# A nanobody against a Pseudomonas nucleotidyltransferase domain protein

The target was a polymerase beta nucleotidyltransferase domain-containing protein from Pseudomonas, or possibly one domain of it. Its site combined helical methionines, largely hydrophobic strands and neighbouring loops.

Target sequence: MKKLDITIIKNAQRETAKLEFDRATSTLSIAFADGTQKTYSDIDIYVCFGLLRRDFNEVTFLCKGSKVNVYPSAMASQMSSGLVAYEVTMGEPDAKLVRIFDYEENNLTNDINEQIVYRNKWAESLQSH

Starting nanobody (VHH) sequence: QVQLVESGGGMVQPGGSLRLSCAASGFSLSPYYMSWVRRAPGKGPEWVSYISKDGDIALYADSVKGRFTISRDNAKNTLYLQMNSLKPEDTALYYCARTEPMSETLPYWGQGTQVTVSS

Predicted structure:
Amino acid sequence: MKKLDITIIKNAQRETAKLEFDRATSTLSIAFADGTQKTYSDIDIYVCFGLLRRDFNEVTFLCKGSKVNVYPSAMASQMSSGLVAYEVTMGEPDAKLVRIFDYEENNLTNDINEQIVYRNKWAESLQSH
Amino acid sequence: QVQLVESGGGMVQPGGSLRLSCAASGFSLSPYYMSWVRRAPGKGPEWVSYISKDGDIALYADSVKGRFTISRDNAKNTLYLQMNSLKPEDTALYYCARTEPMSETLPYWGQGTQVTVSS
């Protein structure tokens, strides 16, 4: 079980939320300053974080894993439980590995489906026919 | 000609150590993500370790985490895998591979280097 603090925006105020995760069980827990707690289990921590963001849609999670253009490959999911993912740029086959809980302020979404759509469009932008 | 040549394998007792090397020729390693993959007898390929272009992120399969260390020396065009506390289940043919982002294919494979861990 690893512990980590992240920055969120809740009610227009920056605050700290506490994460705990276990990559062996693909389990992610969050505790908010008001005492609210939730726990998620799924195929990897990236998906758990997606479920978390969906449930707390009024909260902004200032994490690289919240960026529209950040998504794990199958290998990154397998080897990091989704804690590391690729930041892609449309039309560019190269991409940067990022840690999903690292700080980020820009281009964020609480909808993992938007991230999936972006990844699929990125893949299409690289196809040659 | 583009090549990846693995070396440093051998026979070792359980608890022993080996250091694998992967020398690239015909291209520079520096713009690429690199990985180690292994194939145990009768099994399919297994990702062992993965390293970012500048070495700032290194990932490991759970079965080797804490025992293996991936590193790279871009100036020497070489990838390394330090393997400590070796177990019989680490017995495999080890390959280095150039990895494209988001790709599930590893288009460049070396010949592999055999690691055998037995009493």

All structures and effects here were computed and may not reflect real binding. Numbering is sequential along each chain rather than following an antibody scheme. Every mutation was made in the binder, on the best design so far, called the baseline.

## CDR2 and CDR3 across the site

The first mutant changed Ile57 to Asp and Met102 to Thr. Ile57, in the CDR2 binding loop, had rested on target Val84, Leu97, Val98 and Arg99. Met102, in CDR3, had touched target Tyr71, Pro72, Ser73, Tyr86, Arg119 and Trp122. The predicted consequence was weakened binding, and the baseline stood. No reliable bound arrangement emerged. A charge against hydrophobic strands could be costly, as could a shorter side chain at 102.

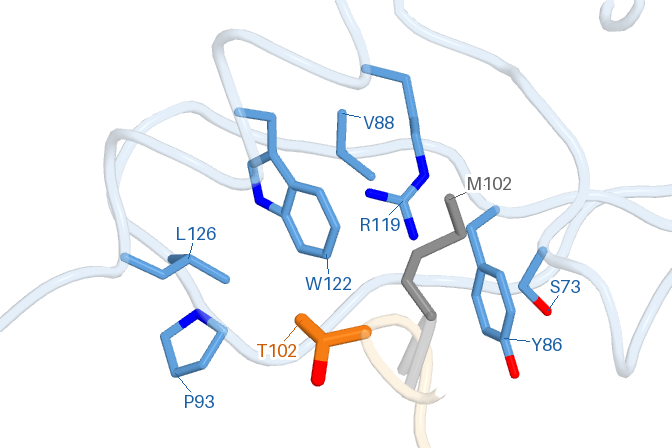
Met102 to Thr near target Tyr86, Arg119 and Trp122, with the old side chain gray, the new one orange and target residues blue. Only one of the repeated predictions is pictured each time, with dashes for its possible hydrogen bonds; the discussion ignores those that don't recur across predictions.

Next, Met102 to Tyr altered the residue in that same cluster, alongside Ser103 to Thr at a position with no steady target partner. With these mutations, predicted affinity rose, and the mutant became the baseline. Tyr102 kept the methionine's contacts except target Tyr71 and added a hydrogen bond to target Arg119. Thr103 remained unengaged, and binder Leu59 lost touch with target Ser80. A ring that both packs and hydrogen-bonds plausibly suited these aromatic and polar neighbours, although neither mutation was tested alone.

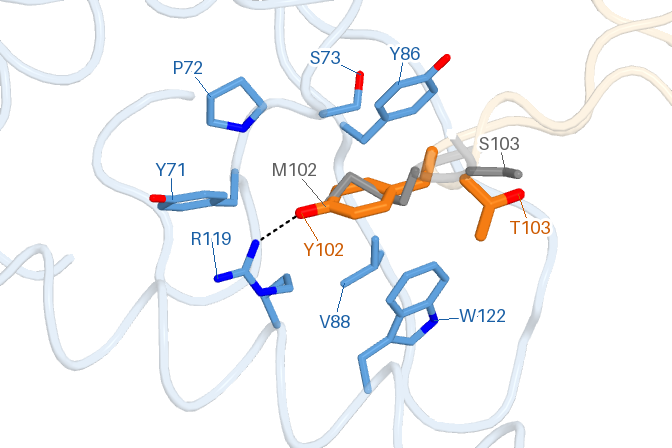
Met102 to Tyr and Ser103 to Thr, with target Pro72, Tyr86, Arg119 and Trp122.

Leu59 to Ala was combined with Pro101 to Tyr. Leu59 had lain against target Met79 and Val84, and Pro101 against target Tyr86 and Asp94. This mutant was predicted to bind far worse and was dropped. It could not be placed on the target with confidence. Alanine may have removed useful hydrophobic packing, while tyrosine may have crowded or reshaped CDR3.

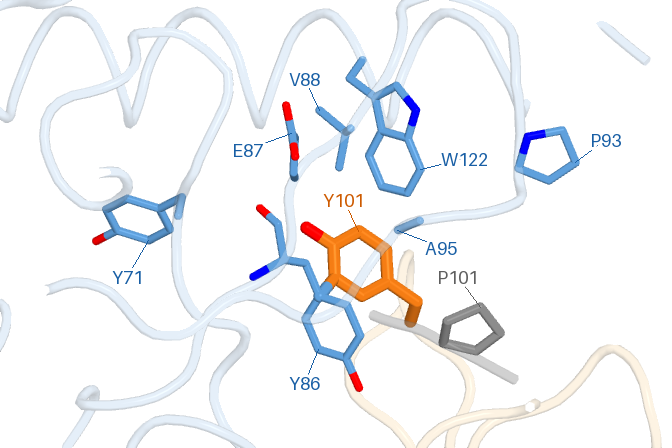
Pro101 to Tyr near target Tyr86, Pro93 and Ala95.

Leu59 to Val shortened the side chain on target Met79 and Val84, and came with Thr99 to Ile, where the baseline had no stable contact. As for this pair, modelled binding was looser, so neither was kept. Val59 retained both partners and Ile99 reached target Met75, but binder Tyr50 lost its hydrogen bond to target Tyr86. The added packing may have come at the expense of that polar contact.

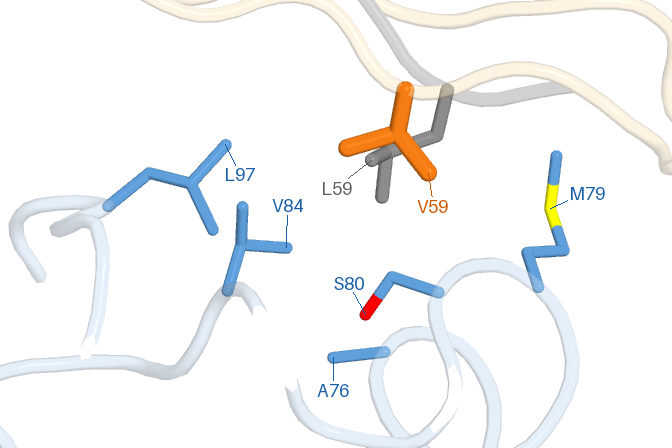
Leu59 to Val beside target Met79, Ser80 and Val84.

Pro101 to Leu, on its own, replaced the ring that touched target Tyr86 and Asp94. The computed consequence was greatly weakened binding, and the proline stayed. No dependable complex was available to inspect, but the loss belonged to this one mutation. Proline is compact and restricts its backbone, so it probably fitted a tight space or held CDR3 in shape.

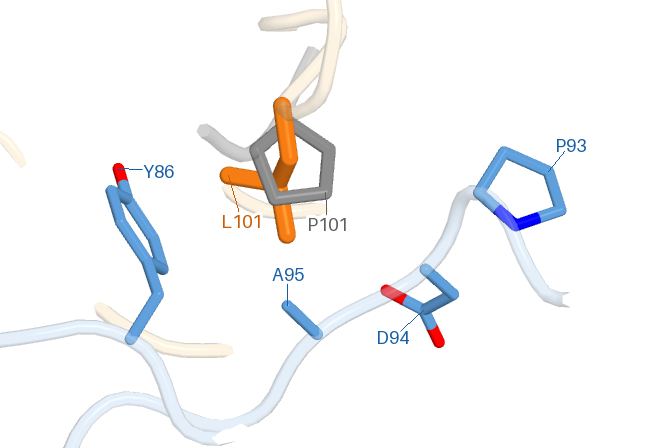
Pro101 to Leu beside target Tyr86, Asp94 and Ala95.

Another mutant paired Ile57 to Phe with Tyr102 to Leu. Ile57 had contacted target Leu97, Val98 and Arg99; Tyr102 had nestled among target Pro72, Ser73, Tyr86, Arg119 and Trp122. With this pair, expected affinity fell sharply, and the baseline held. The binding geometry was uncertain. Leucine cannot make the tyrosine's side-chain hydrogen bond, and phenylalanine may have been too bulky against the strands.

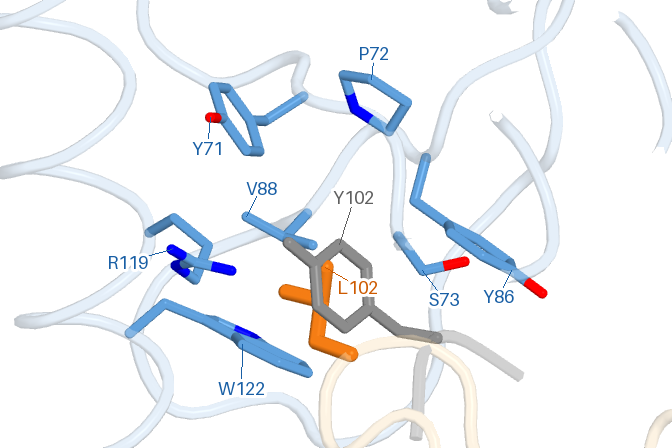
Tyr102 to Leu among target Tyr86, Arg119 and Trp122.

Leu59 to Phe came with Glu104 to Val. Leu59 had covered target Met79 and Val84, while Glu104 had leaned on target Met75 and hydrogen-bonded to its backbone and to target Ser73. The mutant bound far worse in the prediction and was set aside. Its own contacts could not be trusted, but valine lacks glutamate's hydrogen-bonding oxygens, and a rigid ring might have fitted poorly at 59.

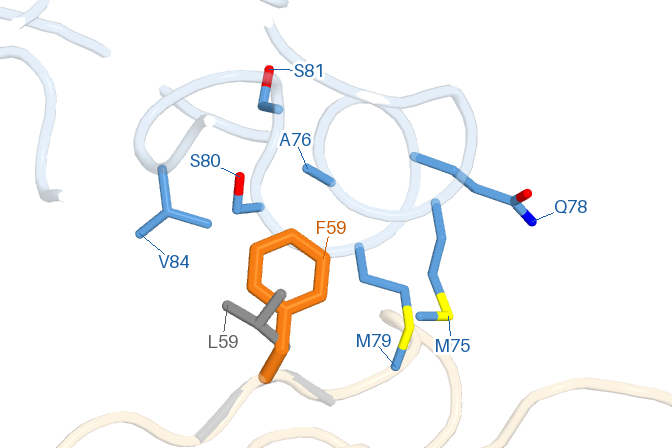
Leu59 to Phe, laid onto the baseline's pose, near target Met79, Ser80 and Val84.

Lys53 to Tyr was tried with Pro101 to Ile. Lys53 had formed a salt bridge with target Asp94, and Pro101 had touched that aspartate and target Tyr86. For these mutations, predicted binding was much looser, and both were discarded. No convincing complex appeared. Given the leucine result at 101, losing proline could have sufficed, leaving the effect at 53 unknown.

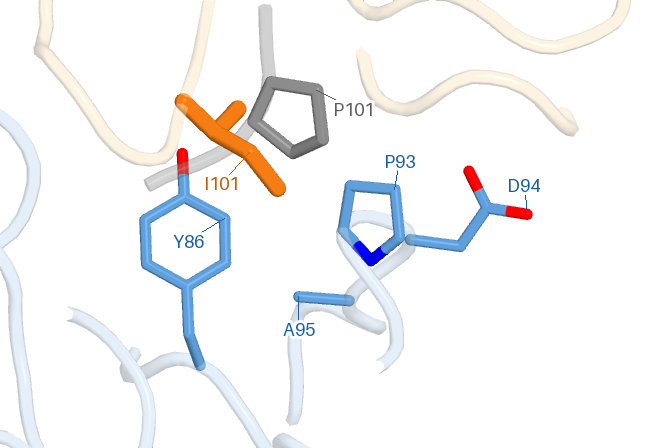
Pro101 to Ile near target Tyr86, Pro93 and Asp94.

Leu59 to Phe was then joined by Tyr102 to Trp, enlarging both the residue on target Met79 and Val84 and the one against target Tyr86, Arg119 and Trp122. The modelled consequence was much weaker binding, which left the baseline unchanged. The mutant had no well-defined placement. Either ring could have caused crowding, and tryptophan, though aromatic, lacks tyrosine's hydroxyl.

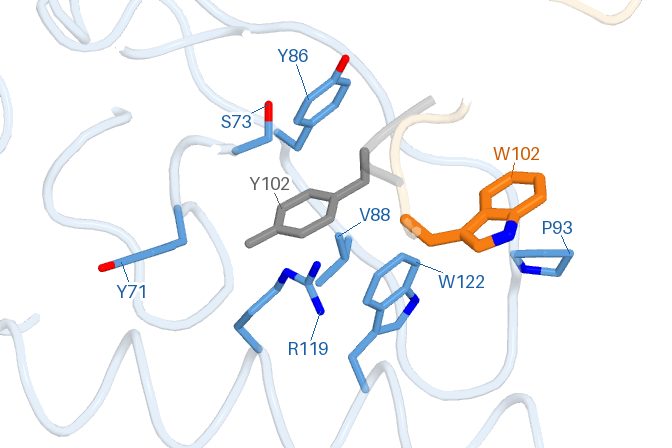
Tyr102 to Trp among target Tyr71, Tyr86, Arg119 and Trp122.

## In and around CDR3 and CDR1

Glu100 to Arg accompanied Tyr102 to Leu. Glu100 had no lasting target contact, whereas Tyr102 had packed into its cluster and hydrogen-bonded to target Arg119. With these changes, computed affinity fell steeply, and neither was retained. The new contacts were unresolved. Two unfavourable mutants now shared Leu102, casting suspicion on it, though reversing the charge at 100 might also have disturbed the loop.

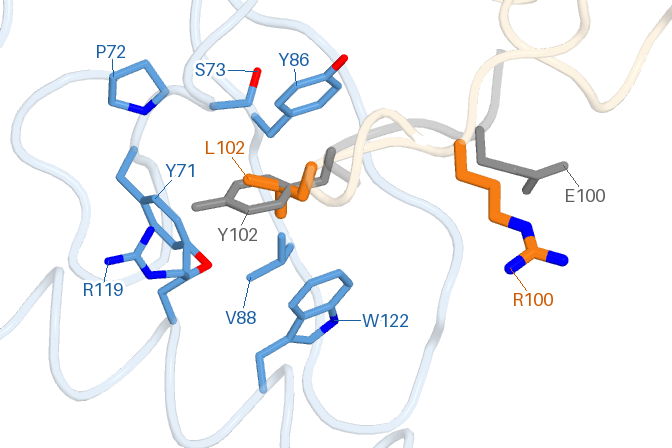
Tyr102 to Leu and Glu100 to Arg, with target Tyr86, Arg119 and Trp122.

Pro31 to Arg, in CDR1, and Leu106 to Ile, in CDR3, changed two residues without steady target partners. This mutant was predicted to bind better and became the baseline. Neither new side chain engaged the target, but binder Asp56 gained a salt bridge with target Arg99. An indirect adjustment of the loops was possible; the contacts did not reveal how, or which mutation mattered.

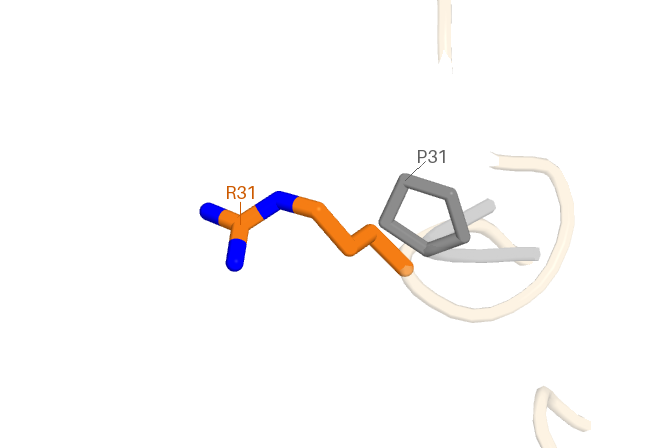
Pro31 to Arg, with no target residue close enough to draw.

## The target's strands and aromatic cluster

Lys53 to Glu was paired with Tyr102 to Lys. Lys53 had bridged to target Asp94. In this baseline, Tyr102 supplemented its packing with hydrogen bonds to target Arg119, to the backbone of target Pro72 and, through its own backbone, to target Tyr86. As for this combination, expected binding was far looser, and it was dropped. No credible arrangement emerged. Repulsion was plausible at both sites: Glu53 near target Asp94, and Lys102 near target Arg119.

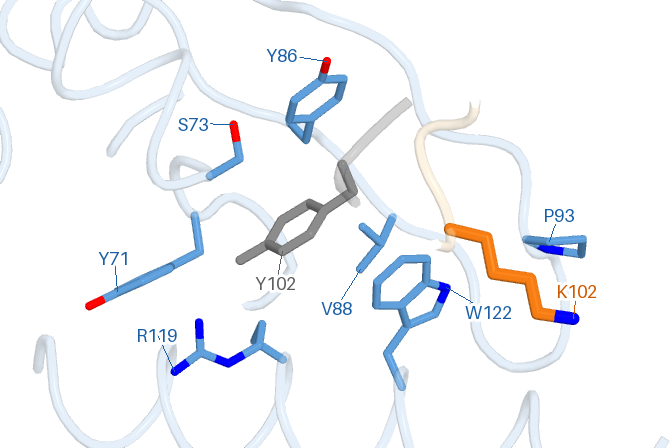
Tyr102 to Lys, laid onto the baseline's pose, near target Tyr86, Arg119 and Trp122.

Ile57 to Met and Tyr102 to Ala followed. Ile57 had spanned target Val84, Leu97, Val98 and Arg99, while Tyr102 had held the network just described. The predicted consequence was severely weakened binding, so the baseline remained. The interface could not be modelled reliably. Alanine probably left the ring's space empty, and any cost of the more flexible methionine was inseparable from that.

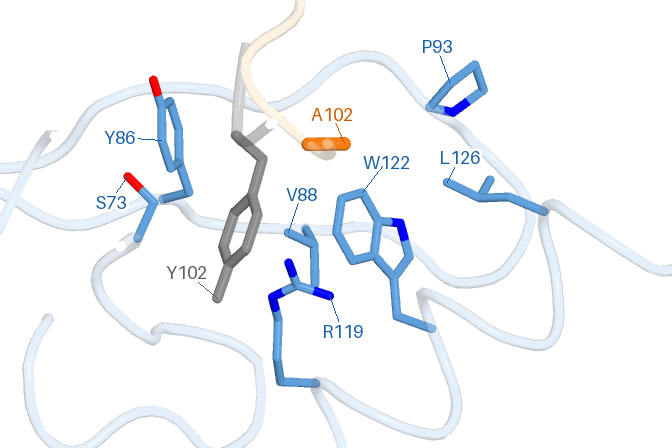
Tyr102 to Ala among target Ser73, Tyr86, Arg119 and Trp122.

Ile57 to Asp was combined with Pro101 to Leu, replacing the residue on the target's strands and the one on target Tyr86 and Asp94. With both, modelled affinity fell a long way, and the mutant was discarded. Its position on the target was uncertain. Since Leu101 alone had produced a large predicted loss, this said little about aspartate at 57.

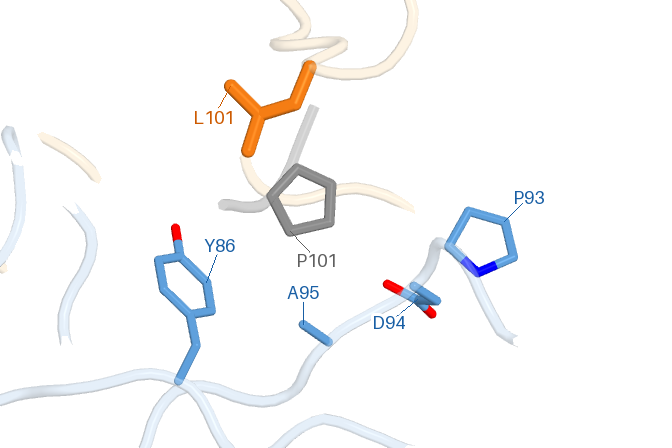
Pro101 to Leu, laid onto the baseline's pose, beside target Tyr86, Asp94 and Ala95.

## CDR1 and the CDR2 face

Leu29 to Phe enlarged a CDR1 residue that had no regular contact with the target. This mutant was expected to bind about the same and was not adopted. Phe29 also found no partner. Binder Glu104 gained a hydrogen bond to the backbone of target Met75, while binder Asp56 lost its salt bridge to target Arg99, changes that may have offset each other.

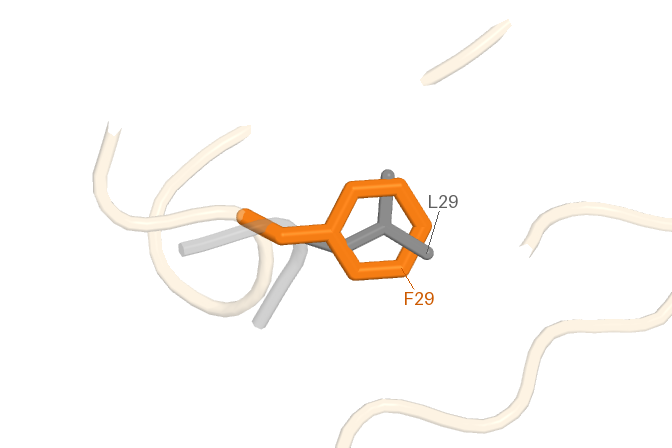
Leu29 to Phe, with no target residue near enough to show.

Tyr50 to Val came with Ile57 to Tyr. Tyr50 had pressed against target Met75, Tyr86 and Leu97 and hydrogen-bonded to that Tyr86; Ile57 had covered the adjacent strands. For this pair, computed binding was much looser, and the baseline stood. No trustworthy contacts emerged. Valine would sacrifice both reach and a hydroxyl, which a tyrosine at 57 presumably could not restore.

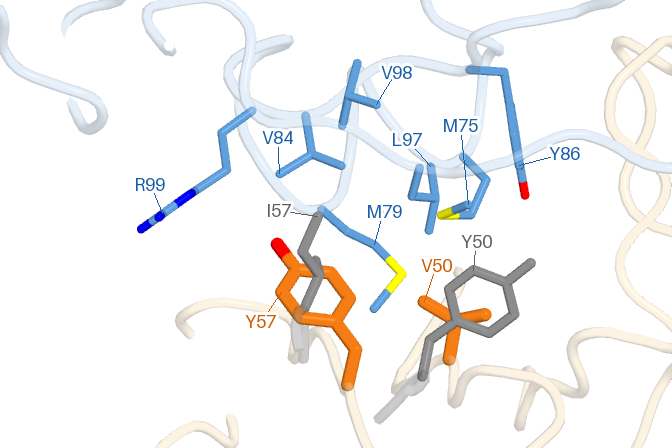
Ile57 to Tyr and Tyr50 to Val, with target Met75, Val84, Tyr86 and Leu97.

Ile57 to Leu and Leu59 to Met changed neighbours that shared target Val84, with Ile57 also on target Leu97 through Arg99 and Leu59 on target Met79. The predicted consequence was greatly weakened binding, and neither was kept. The model settled on no clear complex. Both replacements preserved hydrophobicity and approximate size, suggesting that shape mattered at one or both positions.

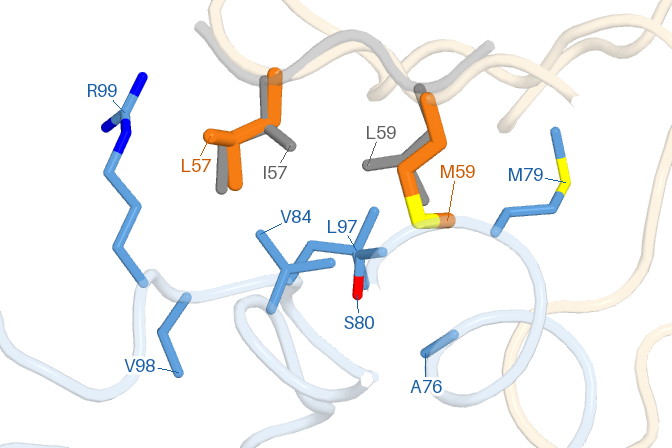
Ile57 to Leu and Leu59 to Met, with target Met79, Val84, Leu97 and Arg99.

Lys53 to Pro, alone, replaced the salt-bridge partner of target Asp94. With this mutation, predicted affinity rose, and the mutant became the baseline. Pro53 made no steady target contact, so the contacts did not explain the gain. Proline may have stiffened CDR2 in a useful shape. The salt bridge appeared dispensable, suggesting that the earlier Tyr53 and Glu53 mutants suffered from something besides its loss.

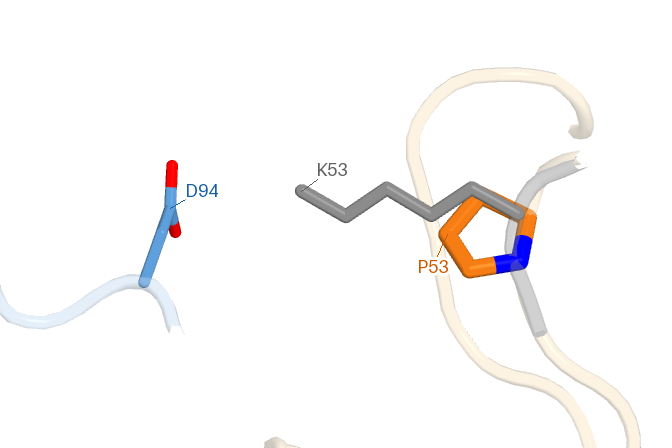
Lys53 to Pro near target Asp94.

## The whole interface

The best design overall carried Pro31 to Arg, Lys53 to Pro, Met102 to Tyr, Ser103 to Thr and Leu106 to Ile. It was predicted to bind far better than the starting nanobody, through a confidently modelled interface.

Final sequence: QVQLVESGGGMVQPGGSLRLSCAASGFSLSRYYMSWVRRAPGKGPEWVSYISPDGDIALYADSVKGRFTISRDNAKNTLYLQMNSLKPEDTALYYCARTEPYTETIPYWGQGTQVTVSS

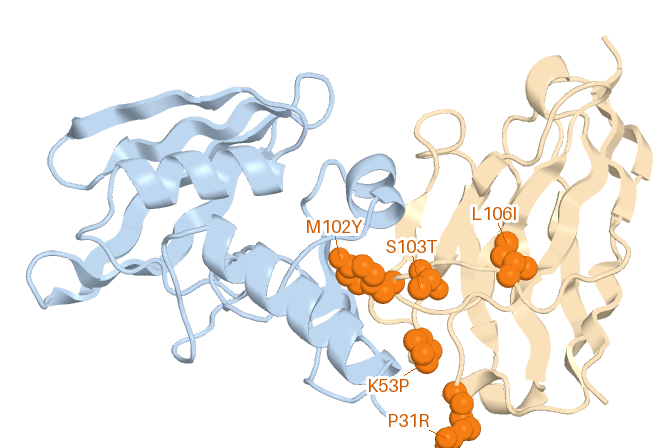
The final complex, with the target pale blue, the binder pale orange and side chains that differ from the start as orange spheres.

In CDR3, the predictions favoured tyrosine at 102, packing against target Tyr86 and Trp122 and hydrogen-bonding to target Arg119, with compact Pro101 and polar Glu104 nearby. In CDR2, they favoured Tyr50 for packing and hydrogen bonding, and the branched hydrophobic Ile57 and Leu59 over the target's strands and Met79. Proline was preferred to lysine at 53.

Several supporting binder residues were never varied. Tyr33 hydrogen-bonded to the backbone of target Ala95 and Leu97, Trp47 rested on target Met75, and Asp56 and Asp62 formed salt bridges with target Arg99 and Arg23, respectively.

The clearest thing to avoid was replacing Pro101, where leucine alone caused a large predicted loss. Exchanging Tyr102, Ile57 or Leu59 was repeatedly disfavoured, and exchanging Tyr50 or Glu104 once each, though always alongside another mutation. Overall, the predictions favoured preserving the shapes and hydrogen bonds of this core, adding no charge to it, and seeking further gains in the surrounding loop positions.